Antibody Recognition of Ribosomal Protein L23: A Case Study

The target is the 50S ribosomal protein L23 from Microsporidia, and the binder is an antibody Fv, numbered sequentially along each chain.

Target sequence: MPKYHPKERLLKKDKKPPKLIANRVLATDVILFGISNERSARLMEKDNTLTFRCRTESTKLDIKSAFIELYNHEVVKVNTVNTIKGYKKAYIRLKEEGAALKVANDAGII

Starting design: VH: EVQLVESGGDLVKPGGSLKLSCAASRFIFSAMYMSWVRQTPDKRLEWVATIEYDGSKTYYPDSVKGRFTISRDNAKNTLYLQMSSLRSEDTAMYYCAREHERSFDYWGQGTSVTVSS VL: DVVMTQTPLSLPVSLGDQASISCRSSQSVLYINGDNLLHWYLQKPGQSPKVLMYKASIRASGVSDRFSGSGSGTDFTLKISRVEAEDLGVYFCSQSLDLPYTFGAGTKLELK

Every structure and every binding outcome described here was calculated by computer; none was measured in a laboratory.

1. The first mutation was L:Tyr31Arg, in the first light-chain loop. L:Tyr31 lay against target Leu26 and Asp29 and also hydrogen-bonded to Asp29. The variant was a far poorer predicted binder than the starting design, which remained the incumbent. No reliable placement emerged for L:Arg31, so its contacts cannot be described. Arginine could in principle suit the acidic Asp29, but it lacks the aromatic ring that covered Leu26, and that is the likelier source of the loss.

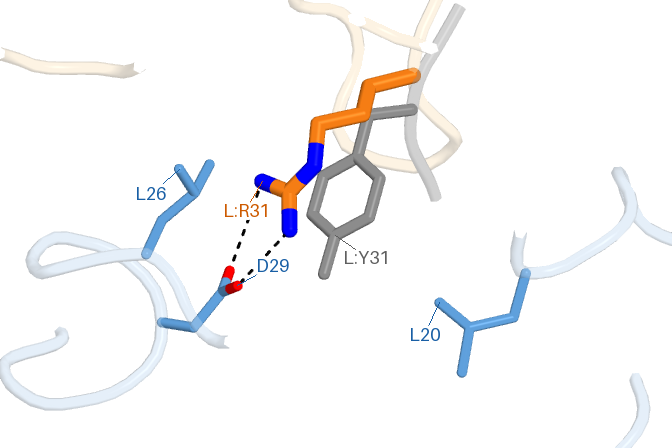
L:Tyr31Arg, with the old side chain in gray, the new one in orange and target residues Leu20, Leu26 and Asp29 in blue. Only one of the repeated predictions is pictured each time, with dashes for its possible hydrogen bonds; the text follows the consensus of the predictions, so the two can differ.

2. Next came H:Arg102Asp, in the third heavy-chain loop. H:Arg102 rested against target Ile21 and Leu26, and its side chain hydrogen-bonded to the backbone of Arg24, despite the like charge of the Arg24 side chain nearby. The change brought a large predicted loss, and the incumbent stood. The model did not settle on a trustworthy pose. Aspartate would have removed the clash of like charges, but it is much shorter, and probably could not replace the arginine's contacts with Ile21 and Leu26.

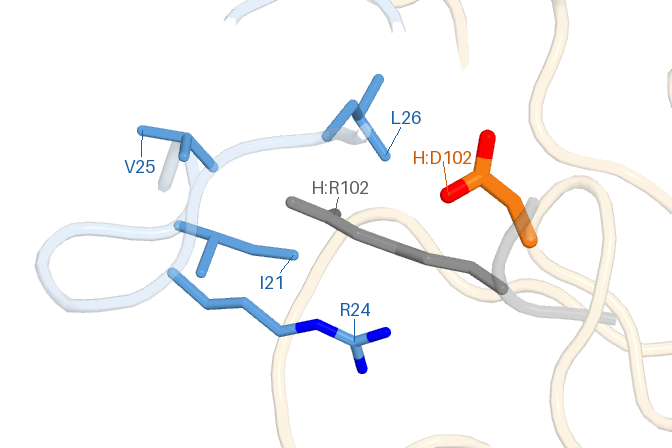
H:Arg102Asp, laid onto the earlier design's pose, with target residues Ile21, Arg24, Val25 and Leu26.

3. This step combined H:Ala31Arg + H:Tyr33Phe + H:Lys57Asp. H:Ala31 sat against target Ser65 and Ile68, H:Tyr33 lay on Arg24, and H:Lys57, in the second heavy-chain loop, only grazed Asn23. Together the mutations made a far poorer predicted binder, and none was kept. The variant's binding mode was too uncertain to read. A bulky, charged arginine in place of a small alanine beside Ile68 is one plausible cause, but the three changes were not separated.

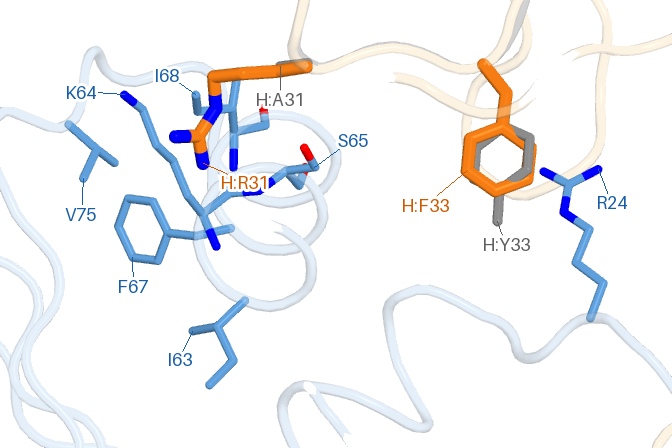
H:Ala31Arg and H:Tyr33Phe, laid onto the earlier design's pose, with target residues including Arg24, Ser65 and Ile68.

4. H:Ile28Gln was tried alone. H:Ile28, in the first heavy-chain loop, packed against target Ile68, on a helix, and Glu74, in a loop. The result was a plain predicted loss, and the incumbent was unchanged. H:Gln28 had no dependable position in the model. Glutamine is similar in size to isoleucine but polar, so the loss probably reflects a poorer match to the greasy surface of Ile68.

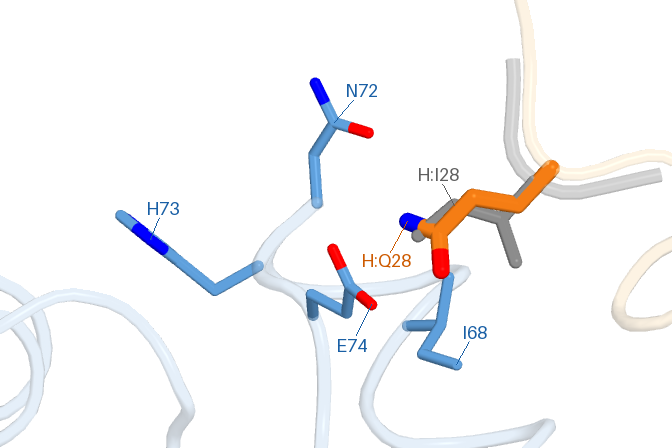
H:Ile28Gln, with target residues Ile68, Asn72, His73 and Glu74.

5. L:Tyr31Ser returned to the light-chain tyrosine that touched target Leu26 and Asp29 and hydrogen-bonded to Asp29. Predicted binding again fell heavily, and the tyrosine stayed in the incumbent. The pose was not well determined. Serine keeps a hydroxyl group but has no ring, so the inference from step 1 still holds: the large aromatic surface seems to matter here, and polarity alone does not replace it.

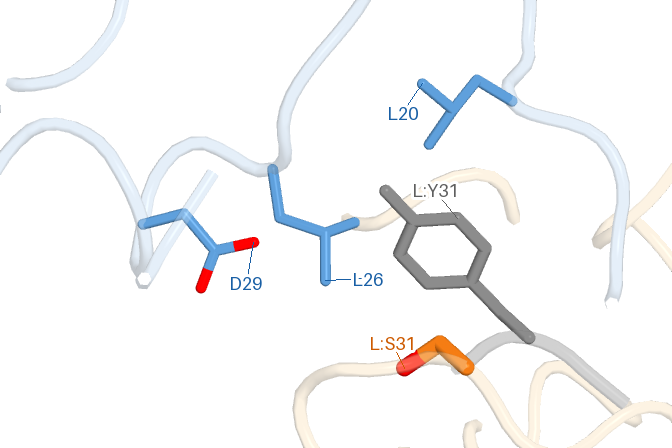
L:Tyr31Ser, with target residues Leu20, Leu26 and Asp29.

6. Three heavy-chain mutations were made at once: H:Ile28Arg + H:Ser30Arg + H:Tyr53Trp. H:Ile28 covered target Ile68 and Glu74, H:Ser30 brushed Ser65, and H:Tyr53 lay against Leu61, Asp62 and Ser65 while hydrogen-bonding to Asp62. The combination was a far poorer predicted binder, so the incumbent carried on without it. No contacts could be assigned with confidence. Replacing H:Ile28 with a charged residue probably cost nonpolar contact with Ile68, though the share due to each mutation is unknown.

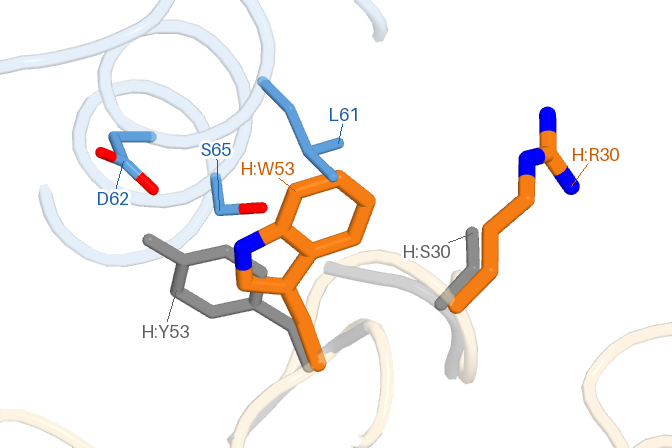
H:Tyr53Trp and H:Ser30Arg, laid onto the earlier design's pose, with target residues Leu61, Asp62 and Ser65.

7. H:Ala31Pro changed the small residue that sat against target Ser65 and Ile68. A large predicted loss followed, and H:Ala31 was retained. The model gave no firm pose for the variant. Proline is still nonpolar, so polarity is not the obvious problem; its bulkier, rigid ring may not have suited this close contact with the helix.

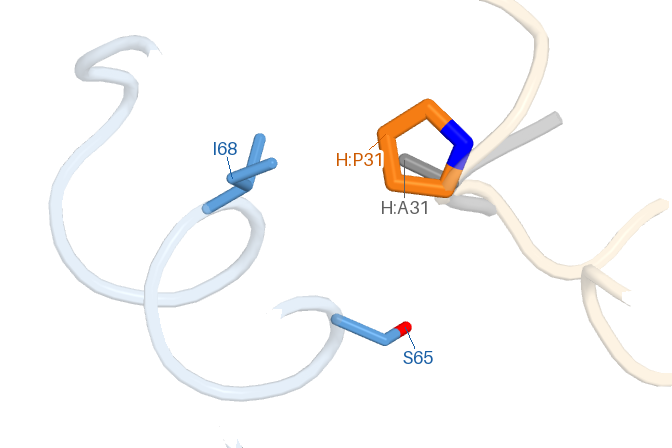
H:Ala31Pro, with target residues Ser65 and Ile68.

8. H:Tyr53Trp was now tested by itself. H:Tyr53, in the second heavy-chain loop, touched target Leu61, Asp62 and Ser65 and hydrogen-bonded to Asp62. The variant was a poorer predicted binder, by a plain margin rather than the large one of step 6, and the incumbent held. Its placement was again unreliable. Tryptophan is aromatic too, so a ring alone was evidently not enough; its greater bulk, or the loss of tyrosine's hydroxyl, may be to blame.

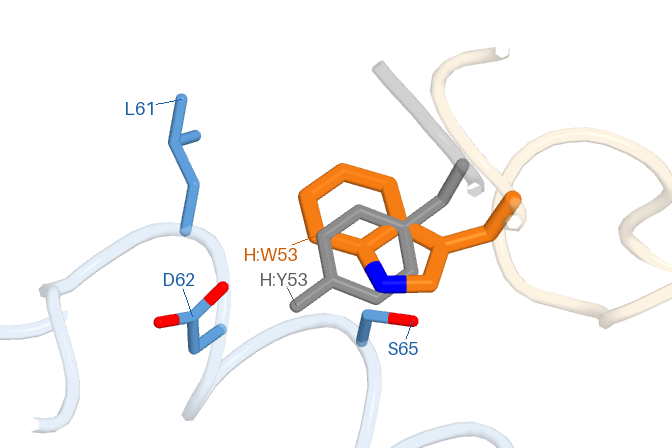
H:Tyr53Trp, with target residues Leu61, Asp62 and Ser65.

9. The light chain received L:Tyr31Pro + L:Asp98Lys + L:Tyr101His. L:Tyr31 contacted target Leu26 and Asp29, with a hydrogen bond to Asp29; L:Asp98, in the third loop, skimmed Lys19 and Ile21; and L:Tyr101 hydrogen-bonded to Arg24. The trio gave a large predicted loss and was dropped. The new contacts could not be resolved. Losing the ring of L:Tyr31 could account for much of this, as in steps 1 and 5, but L:Lys98 also put a positive charge near Lys19, and the effects cannot be divided.

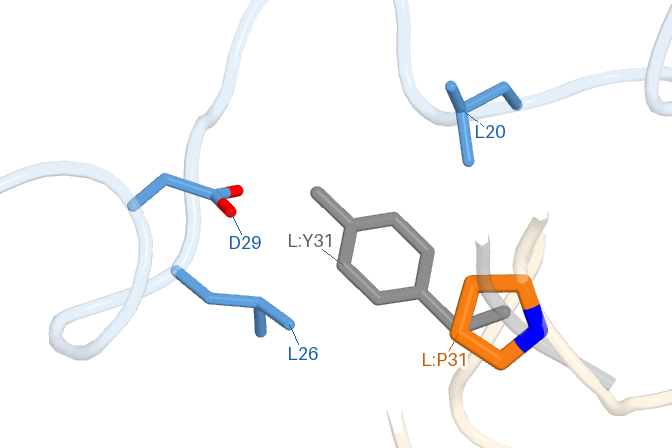
L:Tyr31Pro, laid onto the earlier design's pose, with target residues Leu20, Leu26 and Asp29.

10. H:Glu101Pro altered the third heavy-chain loop, where the backbone of H:Glu101 hydrogen-bonded to target Glu69. The mutant was a far poorer predicted binder, and the incumbent kept its glutamate. No well-defined pose was found. Because the original contact ran through the backbone, proline, which changes the backbone itself, probably disrupted it; the glutamate side chain need not have been the important part.

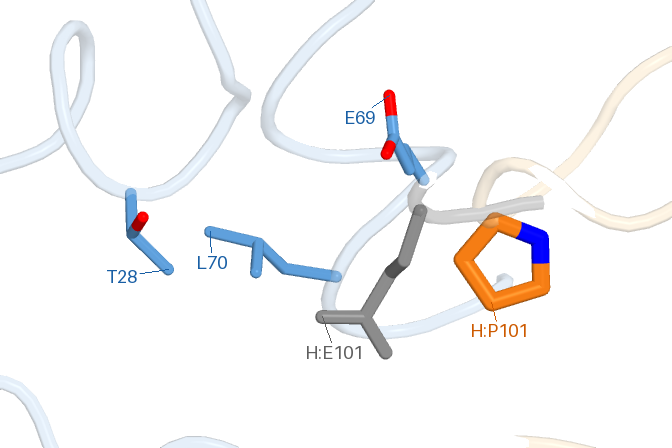
H:Glu101Pro, with target residues Thr28, Glu69 and Leu70.

11. This step joined H:Ser56Arg + L:Asp98Glu + L:Tyr101Phe. H:Ser56 had no lasting contact with the target, L:Asp98 skimmed target Lys19 and Ile21, and L:Tyr101 hydrogen-bonded to Arg24. The set produced a plain predicted gain and became the new incumbent, with all three mutations carried forward. Yet H:Arg56 and L:Glu98 made no steady contact, and L:Phe101 merely grazed Arg24, its hydrogen bond gone. These contacts do not explain the gain, and no single mutation can be credited.

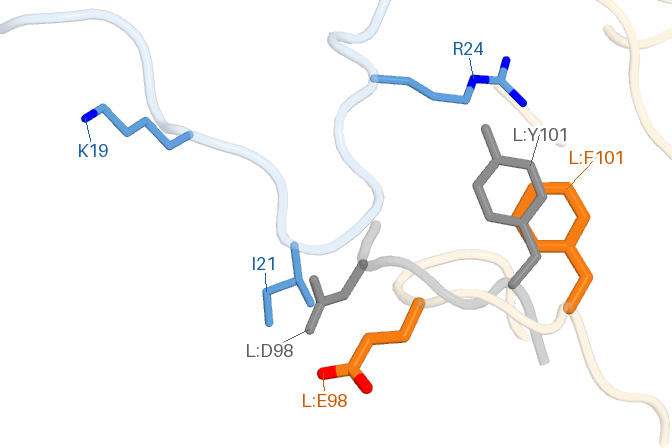
L:Asp98Glu and L:Tyr101Phe, with target residues Lys19, Ile21 and Arg24.

12. H:Glu52Lys reversed a charge in the second heavy-chain loop. H:Glu52 sat near target Asp62, negative beside negative. The variant was a better predicted binder by a plain margin, and the lysine was carried forward. H:Lys52 formed a salt bridge with Asp62. Elsewhere, H:Arg102 and L:Leu99 now lay against Ile21, and L:Glu98 against Lys19. Turning a repulsion into an attraction is the likeliest reason for the improvement.

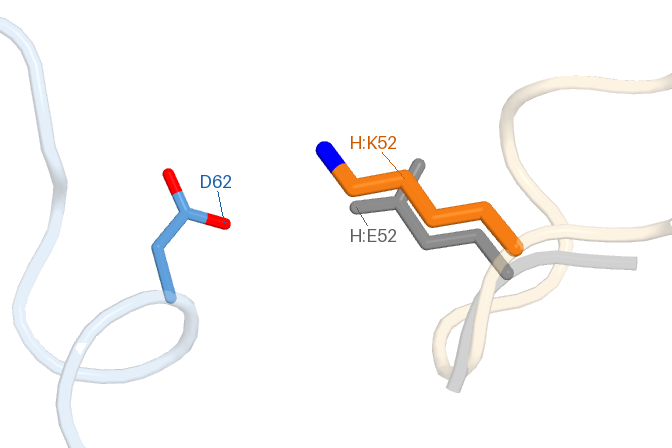
H:Glu52Lys, with target residue Asp62.

13. H:Met32Arg replaced a nonpolar residue in the first heavy-chain loop that rested on target Glu69. It brought another plain predicted gain, and the arginine joined the incumbent. H:Arg32 still lay against Glu69, with no distinct salt bridge seen. Even so, a positive side chain should suit this acidic neighbor better than neutral methionine, which probably explains the gain.

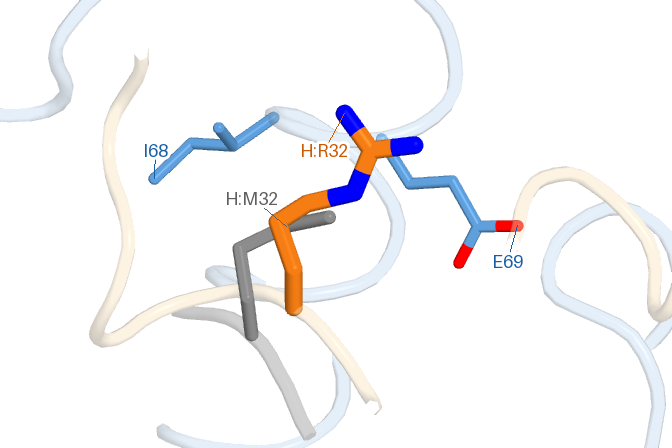
H:Met32Arg, with target residues Ile68 and Glu69.

14. H:Tyr33Glu changed the tyrosine lying on target Arg24. Predicted binding dropped heavily, and the incumbent was left as it was. The variant could not be placed with confidence. Glutamate's charge is opposite to that of Arg24, which might look attractive, but it offers no aromatic surface; losing that surface is the probable cost.

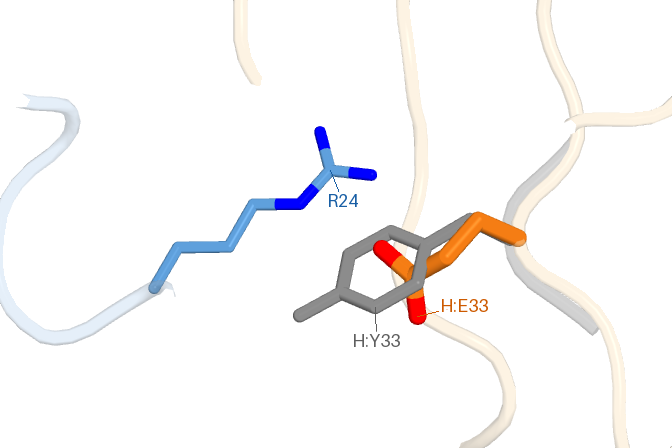
H:Tyr33Glu, laid onto the earlier design's pose, with target residue Arg24.

15. H:Tyr33Asn tested a neutral, polar residue at the same place against target Arg24. It too was a far poorer predicted binder, and H:Tyr33 was kept. Once more the pose was unclear. Asparagine is small and has no ring, so this result agrees with step 14: neither negative charge nor polarity made up for the tyrosine.

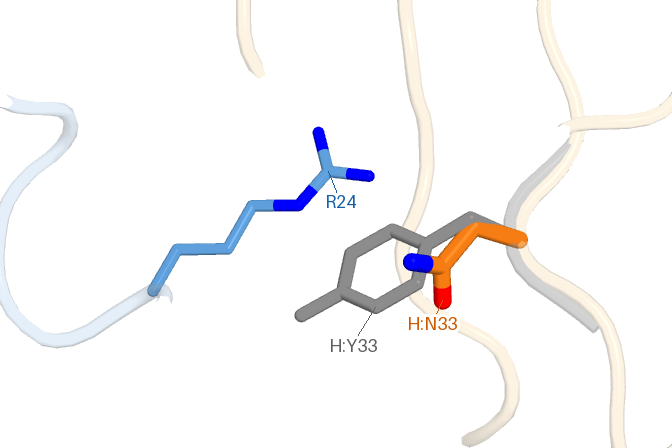
H:Tyr33Asn, laid onto the earlier design's pose, with target residue Arg24.

16. H:Tyr59Arg was made in the second heavy-chain loop, where H:Tyr59 in the incumbent lay against target Ile21. The predicted loss was large, and the mutation was rejected. This time contacts could be read: H:Arg59 only skimmed Ala22 and Asn23. H:His100 reached Met1, and L:Tyr54 and L:Ile58 reached Pro2, while L:Leu97 left Pro18. The new contacts evidently did not compensate, perhaps because charged arginine gave up the tyrosine's aromatic contact with Ile21.

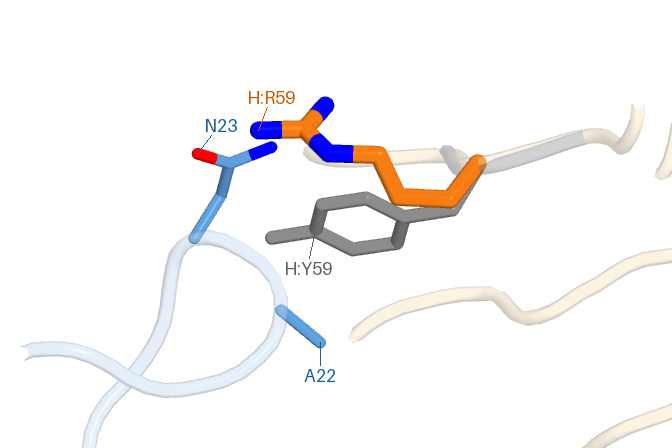
H:Tyr59Arg, with the old binder laid onto the new pose and target residues Ala22 and Asn23.

17. L:Leu37Ile was a subtle change in the first light-chain loop, at a residue that just brushed target Leu26. It was a poorer predicted binder by a plain margin, and the leucine stayed. L:Ile37 brushed Leu26 in the same way. Farther off, H:Tyr59 moved from Ile21 to Arg24, L:Leu99 met Ala22, and L:Leu97 lost Pro18. The two side chains are equal in size and polarity, and the local contact does not explain the loss.

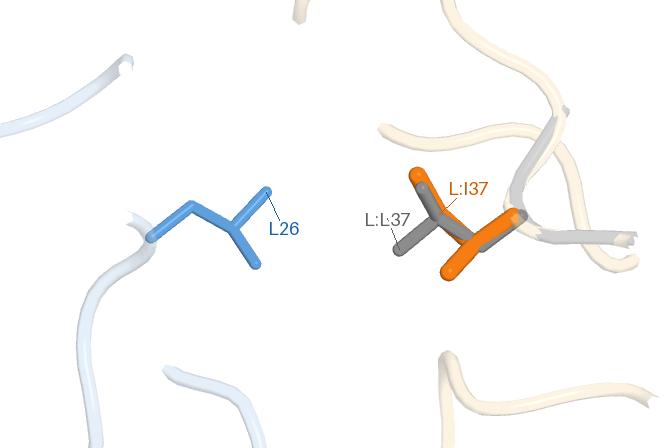
L:Leu37Ile, with the old binder laid onto the new pose and target residue Leu26.

18. The next step combined H:Ala31Ser + L:Ser28Gly + L:Leu99Phe. H:Ala31 sat against target Ser65 and Ile68, L:Ser28 had no steady contact, and L:Leu99 lay on Ile21. The variant was a far poorer predicted binder, and the incumbent was unchanged. H:Ser31 kept both contacts, L:Gly28 made none, and L:Phe99 only grazed Ile21 and Arg24. The whole pose shifted: L:Glu98 gained Ile21, but H:Tyr59 and H:Arg102 lost it, and L:Leu97 lost Pro18. The larger phenylalanine may have disturbed the packing around Ile21, but no variant isolated it.

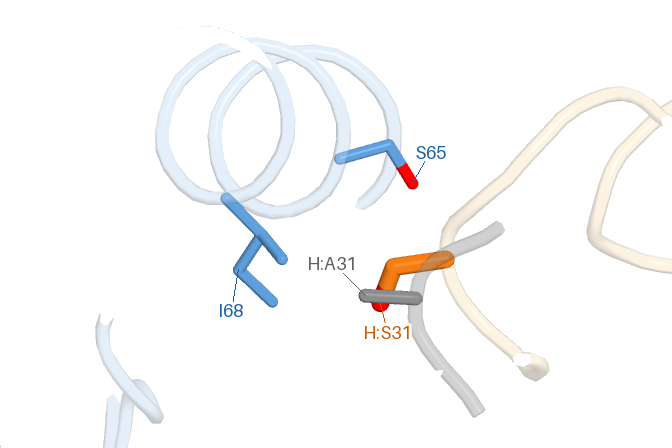
H:Ala31Ser, with target residues Ser65 and Ile68.

The overall best was the design reached at step 13, a far better predicted binder than the start. It carried H:Met32Arg, H:Glu52Lys, H:Ser56Arg, L:Asp98Glu and L:Tyr101Phe.

Final design: VH: EVQLVESGGDLVKPGGSLKLSCAASRFIFSARYMSWVRQTPDKRLEWVATIKYDGRKTYYPDSVKGRFTISRDNAKNTLYLQMSSLRSEDTAMYYCAREHERSFDYWGQGTSVTVSS VL: DVVMTQTPLSLPVSLGDQASISCRSSQSVLYINGDNLLHWYLQKPGQSPKVLMYKASIRASGVSDRFSGSGSGTDFTLKISRVEAEDLGVYFCSQSLELPFTFGAGTKLELK

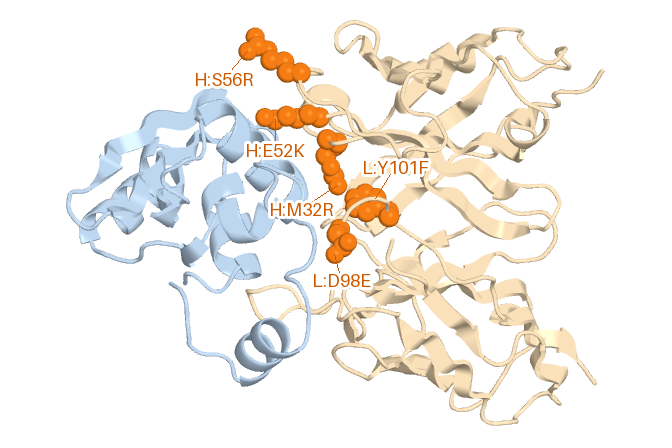
The whole final complex, with the target in pale blue, the binder in pale orange and the side chains that differ from the start as orange spheres.

What the predictions favor is a binder that matches two kinds of surface. Along the target helix bearing Asp62 and Glu69, they favor positive side chains: lysine at H:52 and arginine at H:32. Between them, H:Tyr53 is preferred to tryptophan beside Leu61, Asp62 and Ser65. Near Ile68, nonpolar H:28 is preferred to glutamine, and H:31 is best left as alanine; proline there was predicted to be costly, while arginine and serine were tried only in company.

Around target Ile21, Arg24 and Leu26, the predictions favor large side chains with aromatic or long nonpolar surface. Tyrosine is the safest choice at H:33, H:59 and L:31, and arginine is preferred to aspartate at H:102. Opposite charge alone is a poor guide: glutamate at H:33, facing Arg24, fared badly. Leucine is favored at L:37, for reasons the contacts leave open. At H:101, proline is best avoided where the backbone meets Glu69.

Some positions remain uncertain. Arginine at H:56, glutamate at L:98 and phenylalanine at L:101 were favored only as a set, and phenylalanine at L:99 was disfavored only within one.